# Nanobody substitutions at a loop-rich surface of a *Paenibacillus* phosphatase domain

The surface covered by the nanobody was a largely hydrophobic patch of loops and a stretch of helix, with an aspartate among its few charged groups. It belonged to a phosphotyrosine protein phosphatase I domain-containing protein from *Paenibacillus*. All structures and binding effects described here were computed and await experimental testing.

Target sequence: MKQPKRIFFWCTHNRCRSQLAASYTSFYADRRVQVDSGGIDPRPVHTLTVQVLQEEHVPCHEESGKLLNMISFVDSDVIIILCDETREACPVIPFGLDYRVWPITDPLAANNPTILAVRQTRDEIKMYVRELLNEYGLLRTF

Starting nanobody (VHH): QVQLQESGGGLVQAGGSLRLSCAASGSTFGIDGMGWYRQAPGKQREFVAISQGILIVYAGSVKGRFTISRDNAKNTVYLQMNSLEPEDTAVYYCNVIKNLVRYWGQGTQVTVSA

Modelled complex:
């Protein structure tokens, strides 16, 4: 299987789900892997996102959510869309791009998000990230 | 500097349709995305739809009812709004992304009566 050199994570706001995915990928992956993320409606990285990363001593990949950089997005070898089709409208991706959807609910969608909900989302994303990196033989061994 | 002019807003009864337009003029080189946000009274501005590069994204509340389209020759984005509901009442703002920077129009009022 061809190893990707660039992995892109997308979620609507780039403040929780894709930040967690990008942060754990940067933390677990072979150092040659480039990680980027972005969203359509970016917002500052949520304090709960930072808190659950700090619980595991994982650096946050970005300081704030970013507008989608289309060049980075289309040049990526692996594109991951973090989006739950049962609760939100996920992006329409034209054929010709290789992408995957991780069906992960936005833990910040509620009016009063809790650290428990964000922690559960972190753990789910962490499992997806480890499986992705293991699939490509990119999981770093300390 | 990019200049944005929205049009097409107005008053419509529930179940009706409106088509919004936003024309970009002036310094339009590097426009990558064109889209729509809305803000109802007492609420935060919320995402509605965007066409950026090869991606089209809708808010869940409008998917299936609203359709975004662009005429790149005219640097114009449209929002076809069908099956309008009173909850769609808001000021609709054009949003343009040029060189990873957002630009906003002045807004056009859409009012949907029961």

Residues are numbered sequentially along each chain, not by an antibody scheme. Initially, the binder's CDR2 loop lay against target Leu68, Met70, Phe73 and Pro94, its CDR3 loop met Leu67 and Asp41, and its framework residues Tyr37 and Phe47 touched Asp41 and Ile40, respectively. Each round modified the template, the best design up to that point, which was replaced only when a variant ranked higher.

## 1. Positions 54, 100 and 102

Ile54→Leu, Leu100→Ala and Arg102→His were together predicted to be very harmful. Binder Arg102 had formed a salt bridge with target Asp41, which the shorter, mostly neutral histidine would struggle to reproduce. The variant could not be placed reliably, so this explanation remained an inference.

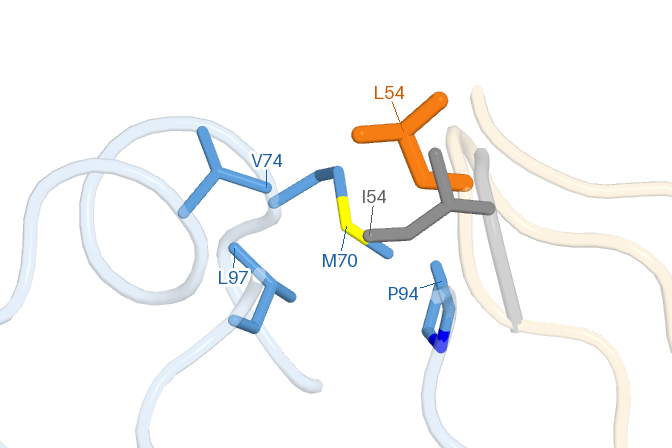
Ile54→Leu beside target Val74, Pro94 and Leu97, with the old side chain gray, the new one orange and target residues blue. In every panel, a dashed line is a polar contact in that particular model; a bond that most other predictions lack is treated as absent in the text.

## 2. Positions 55, 100 and 101

Leu55→Ile, Leu100→Gly and Val101→Ile ranked lower than the template. Ile55 retained target Leu68, Met70 and Phe73 and added Ile93, while position 101 still only grazed Leu67. Gly100 lost the packing against target Asn69 and may have loosened CDR3.

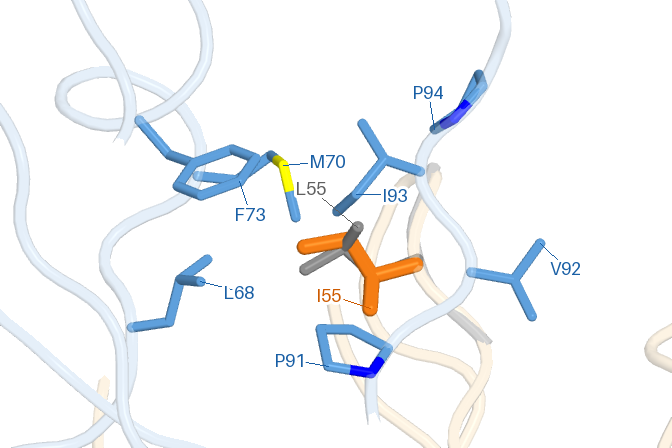
Leu55→Ile among target Leu68, Met70, Phe73 and Ile93.

## 3. Positions 54 and 56

The predicted effect of Ile54→Tyr with Ile56→Val was negative. Ile54 had nestled against target Val74, Pro94 and Leu97, where tyrosine might be too bulky, whereas Ile56 had bonded to Val92 through its backbone. No dependable structure was available to test this.

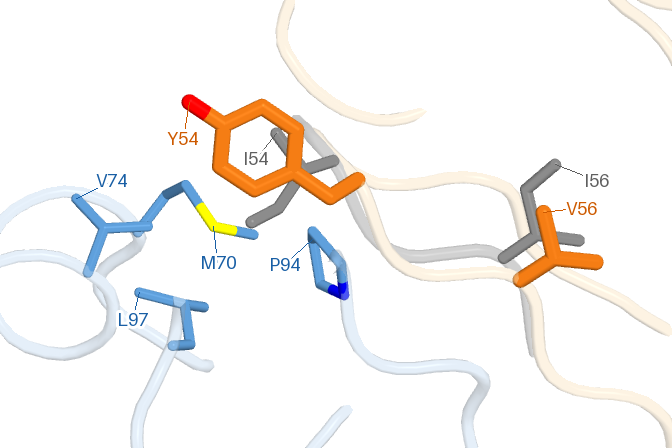
Ile54→Tyr and Ile56→Val with target Val74, Pro94 and Leu97.

## 4. Positions 54, 57 and 102

Ile54→Leu, Val57→Met and Arg102→Ala were predicted to diminish binding. The nanobody shifted: Leu54 and Ala102 had no stable partners, and Met57 touched target Pro94 instead of Ile40 and Pro91. Framework Arg45 took over the salt bridge to target Asp41, apparently without making up the losses.

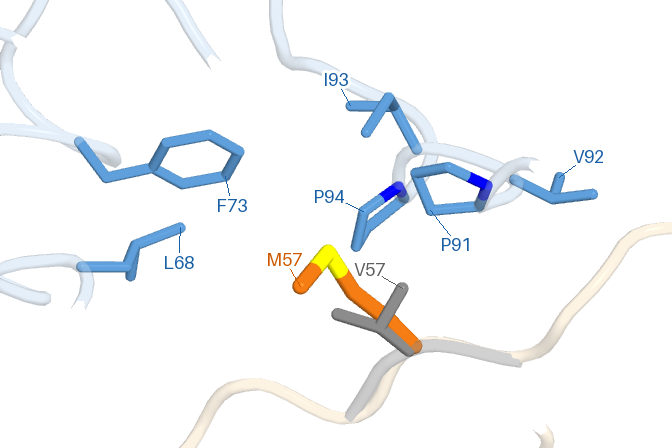
Val57→Met near target Pro91 and Pro94, with the old binder superimposed on the new pose.

## 5. Positions 50, 53 and 100

Ile50→Pro, Gly53→Tyr and Leu100→Phe ranked far lower. Ile50 had rested on target Ile40, and Gly53 had brushed Met70. Introducing proline while removing a flexible glycine could have distorted CDR2, although the resulting pose was uncertain.

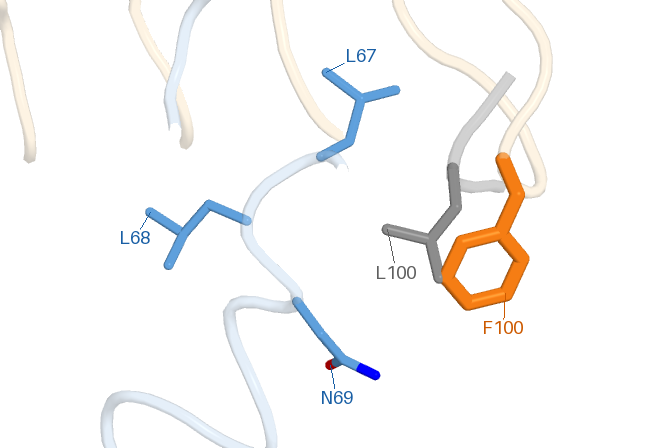
Leu100→Phe near target Leu67 and Asn69, overlaid on the template's pose.

## 6. Positions 50, 54 and 102

For Ile50→Ser, Ile54→Gly and Arg102→Asn, the predicted effect was strongly negative. No credible complex emerged, plausibly because the binder had given up both hydrophobic side chains facing target Ile40 and Val74 and the charge facing Asp41.

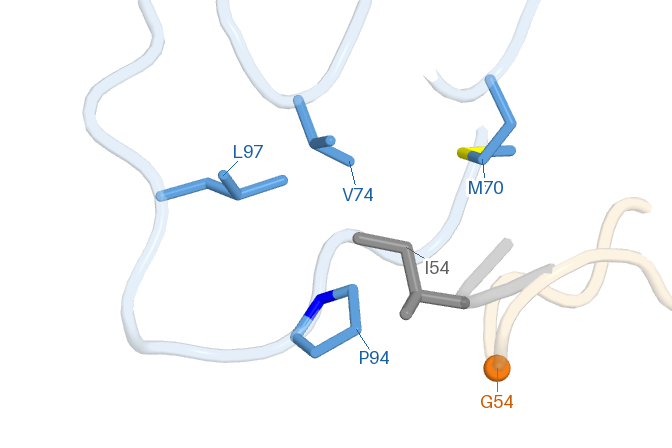
Ile54→Gly near target Val74, Pro94 and Leu97, overlaid on the template's pose.

## 7. Positions 54, 100 and 101

Ile54→Val, Leu100→Val and Val101→Leu were predicted to diminish binding sharply. The shorter valines might have reached target Val74 and Asn69 less well. With the orientation unresolved, however, the contacts did not explain so large a penalty for conservative substitutions.

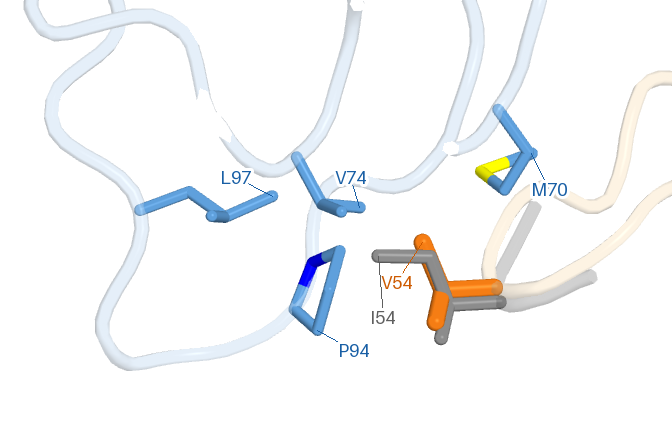
Ile54→Val beside target Val74, Pro94 and Leu97.

## 8. Positions 56 and 100

Ile56→Leu with Leu100→Val was predicted to be harmful. Leucine could in principle keep the backbone bond to target Val92, which cast suspicion on the β-branched valine near Asn69, but no trustworthy pose supported that reading.

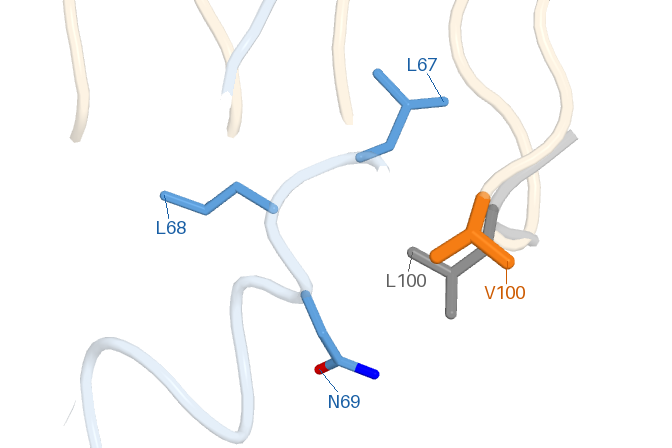
Leu100→Val beside target Leu67, Leu68 and Asn69.

## 9. Positions 55, 97 and 100

Leu55→Ile, Ile97→Thr and Leu100→Thr ranked much lower. Ile97 and Leu100 had lain against target Leu67 and Asn69, and the smaller, more polar threonines may have covered that loop poorly. The variant's placement was unclear.

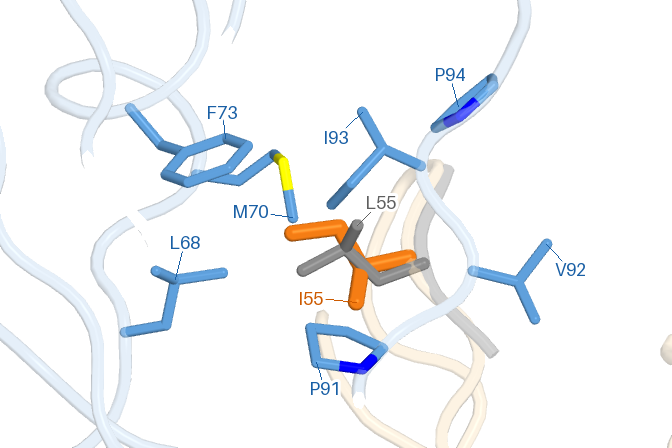
Leu55→Ile with target Leu68, Met70 and Phe73.

## 10. Positions 54 and 102

Ile54→Val and Arg102→Met were predicted to be highly harmful. No binding mode was established. Methionine could supply neither arginine's charge toward target Asp41 nor a side-chain hydrogen bond to the Ile40 backbone, though the shortening at position 54 might also have mattered.

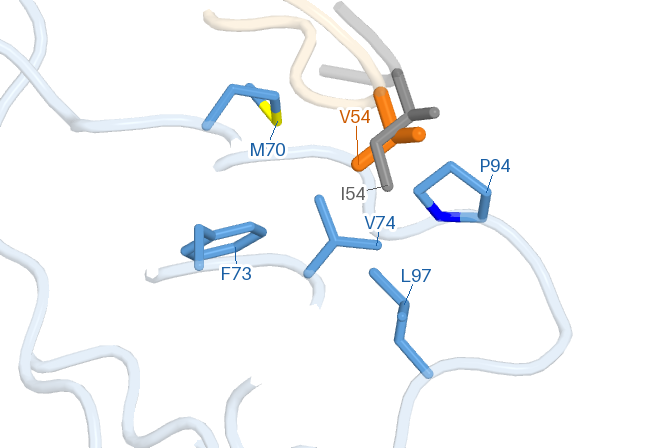
Ile54→Val near target Phe73, Val74, Pro94 and Leu97.

## 11. Positions 53, 55 and 58

Gly53→Ile, Leu55→Ile and Tyr58→Phe had a negative predicted effect. Tyr58 had scarcely reached target Ala89, so crowding near Met70 by the new isoleucines seemed a likelier cause than the missing hydroxyl. The model was too uncertain to decide.

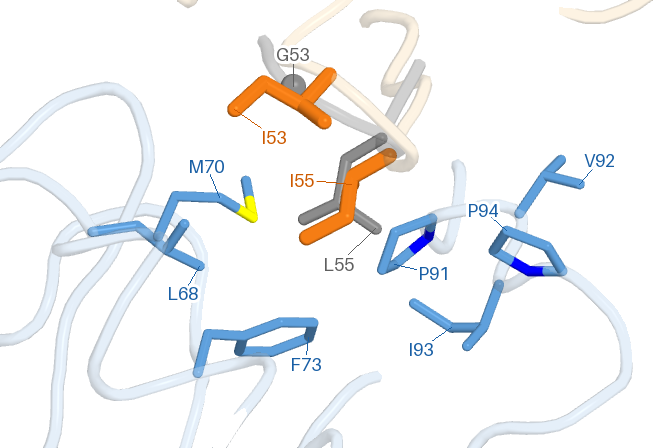
Leu55→Ile and Gly53→Ile near target Leu68, Met70 and Phe73.

## 12. Positions 58, 97 and 100

Tyr58→Asp, Ile97→Pro and Leu100→Ala ranked far lower, leaving the starting design as the template. The variant had no well-defined pose. Proline may have bent CDR3, which also lost the side chains that had covered target Leu67 and Asn69.

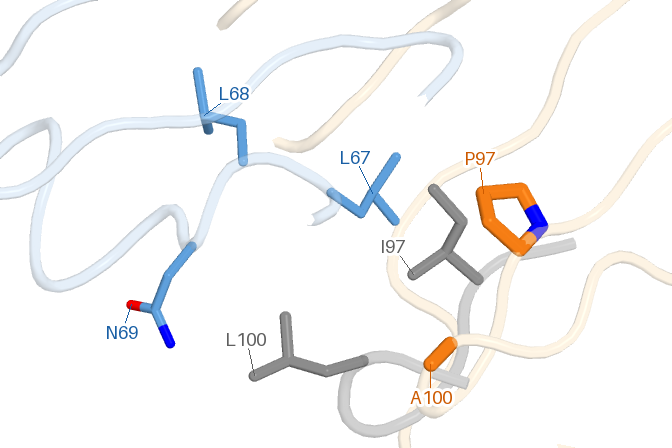
Ile97→Pro and Leu100→Ala beside target Leu67, Leu68 and Asn69.

## 13. Positions 52, 54 and 56

Gln52→Tyr, Ile54→Glu and Ile56→Leu were predicted to boost binding, and all entered the template. Tyr52 kept glutamine's packing and backbone hydrogen bond at target Leu68 while extending across Ile40, Leu67 and Met70, a nonpolar surface suited to an aromatic ring. Leu56 preserved the backbone bond to target Val92 and added packing there. These gains probably outweighed the retreat at position 54, where glutamate retained only target Pro94.

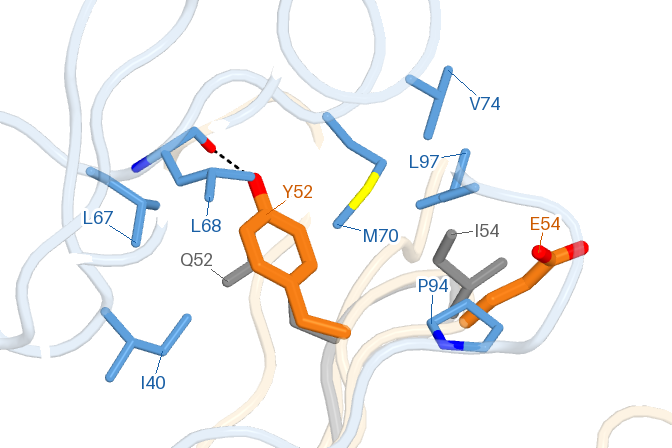
Gln52→Tyr and Ile54→Glu with target Ile40, Leu67, Leu68, Met70 and Pro94.

## 14. Positions 52 and 55

Against this new template, Tyr52→Ile with Leu55→Ile ranked far lower. Ile52 lost target Ile40, Leu67 and the hydrogen bond to Leu68, while position 55 moved from Pro91 and Ile93 to Met70, Phe73 and Pro94. Binder Tyr37 also released target Asp41. Hydrophobicity alone seemed unable to replace tyrosine's reach and hydroxyl, although the substitutions were not tested separately.

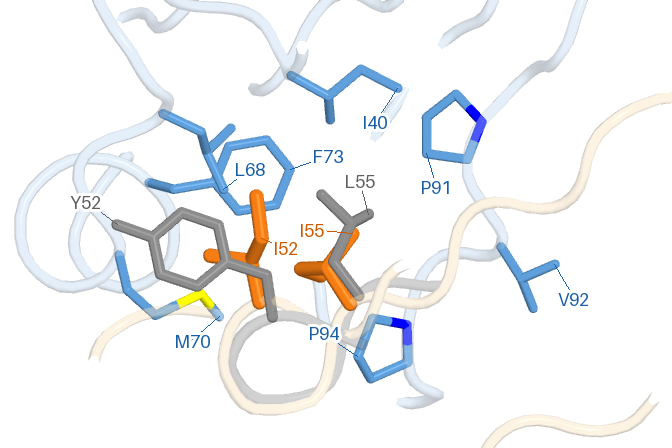
Leu55→Ile and Tyr52→Ile among target Ile40, Leu68, Met70 and Phe73.

## 15. Positions 58 and 100

Tyr58→Arg and Leu100→Asn were predicted to be helpful and were carried forward. Their own contacts did not explain why: Arg58 merely skimmed target Ala89, as tyrosine had, and Asn100 touched Leu67 less than leucine had. The benefit may have been indirect, since framework Lys63 gained a salt bridge to target Glu85 and a hydrogen bond to the Glu88 backbone.

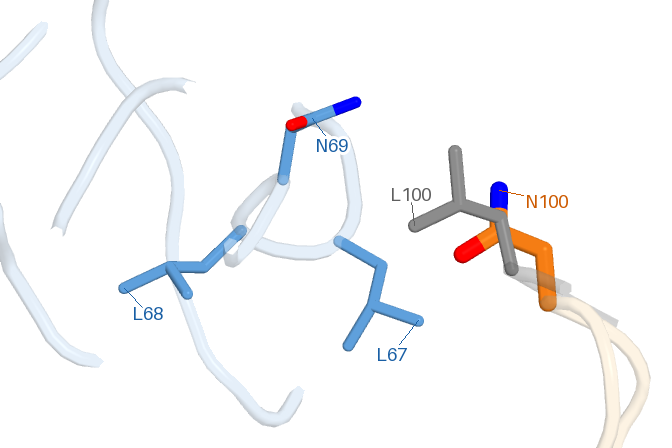
Leu100→Asn beside target Leu67, Leu68 and Asn69.

## 16. Positions 55 and 100

The predicted effect of Leu55→Pro with Asn100→Tyr was severely negative. Leu55 had been seated against target Leu68, Phe73 and Ile93. Proline would probably fill that space poorly and constrain CDR2, but the variant yielded no convincing complex.

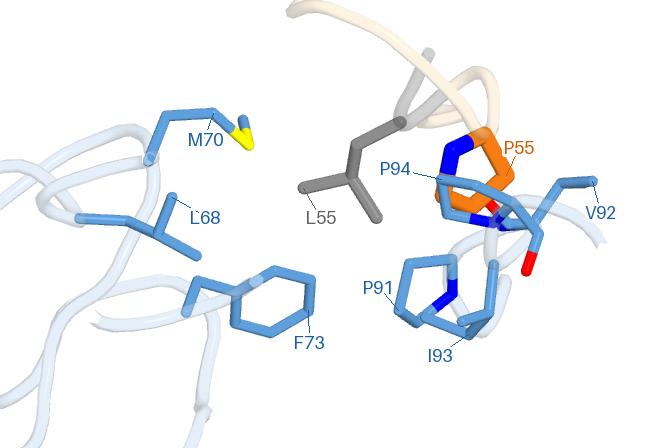
Leu55→Pro near target Leu68, Phe73 and Ile93, overlaid on the template's pose.

## 17. Positions 50, 54 and 58

Ile50→Gln, Glu54→Ile and Arg58→Tyr ranked higher and were retained. Where glutamate had met only target Pro94, the restored Ile54 also engaged Phe73, Val74 and Leu97, and neighbouring Leu55 regained Met70. Gln50 still lay on target Ile40, and Tyr58 remained peripheral. Fuller hydrophobic packing was thus a plausible cause, even though Lys63 lost target Glu85 and Leu56 lost its packing against Val92.

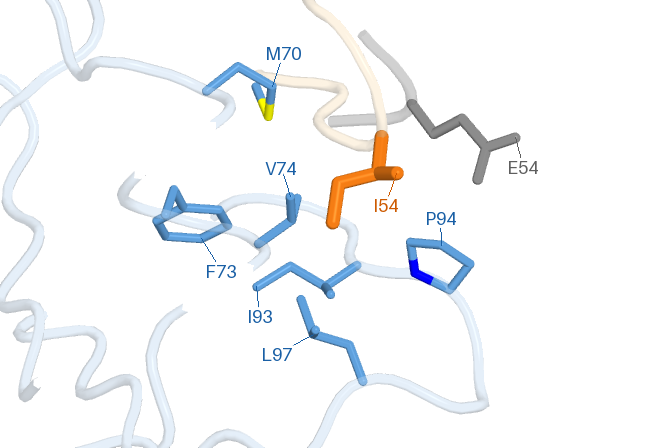
Glu54→Ile among target Phe73, Val74, Pro94 and Leu97.

## The final design and the target's preferences

The best design came from round 17 and ranked far higher than the start, with a confidently predicted interface. Its net substitutions were Ile50→Gln, Gln52→Tyr, Ile56→Leu and Leu100→Asn.

Final sequence: QVQLQESGGGLVQAGGSLRLSCAASGSTFGIDGMGWYRQAPGKQREFVAQSYGILLVYAGSVKGRFTISRDNAKNTVYLQMNSLEPEDTAVYYCNVIKNNVRYWGQGTQVTVSA

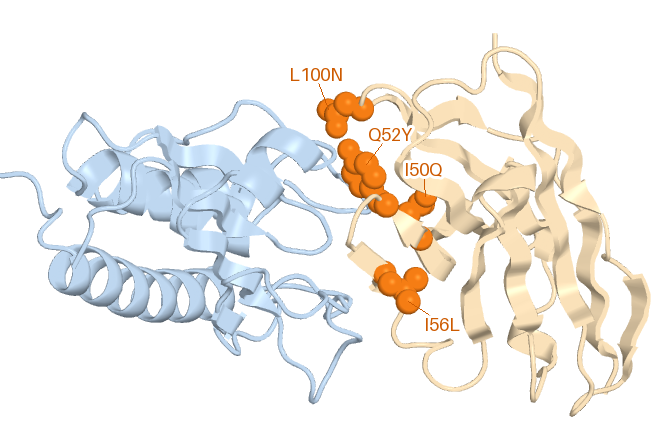
The final complex, with the target pale blue, the binder pale orange and side chains differing from the start as orange spheres.

The predictions favored an interface carried mainly by CDR2. It had tyrosine at 52 to span target Ile40, Leu67 and Met70 and bond to the Leu68 backbone, isoleucine at 54 for the patch around Val74 and Pro94, and leucine at 55 against Leu68 and Phe73. The backbone of binder Leu56 paired with target Val92, while aliphatic Val57 and Ile97 covered Pro91 and Leu67. Polar anchoring came from Tyr37 at target Asp41 and Arg102 at the Ile40 backbone, although the arginine's initial salt bridge was absent from the final model. Binder positions 50 and 100 accommodated polar amides.

The predictions disfavored variants that replaced Arg102 or Gly53, put isoleucine at 55, shortened Ile54 or introduced proline into the contacting loops. Because every round combined substitutions, these preferences remained inferences about individual positions.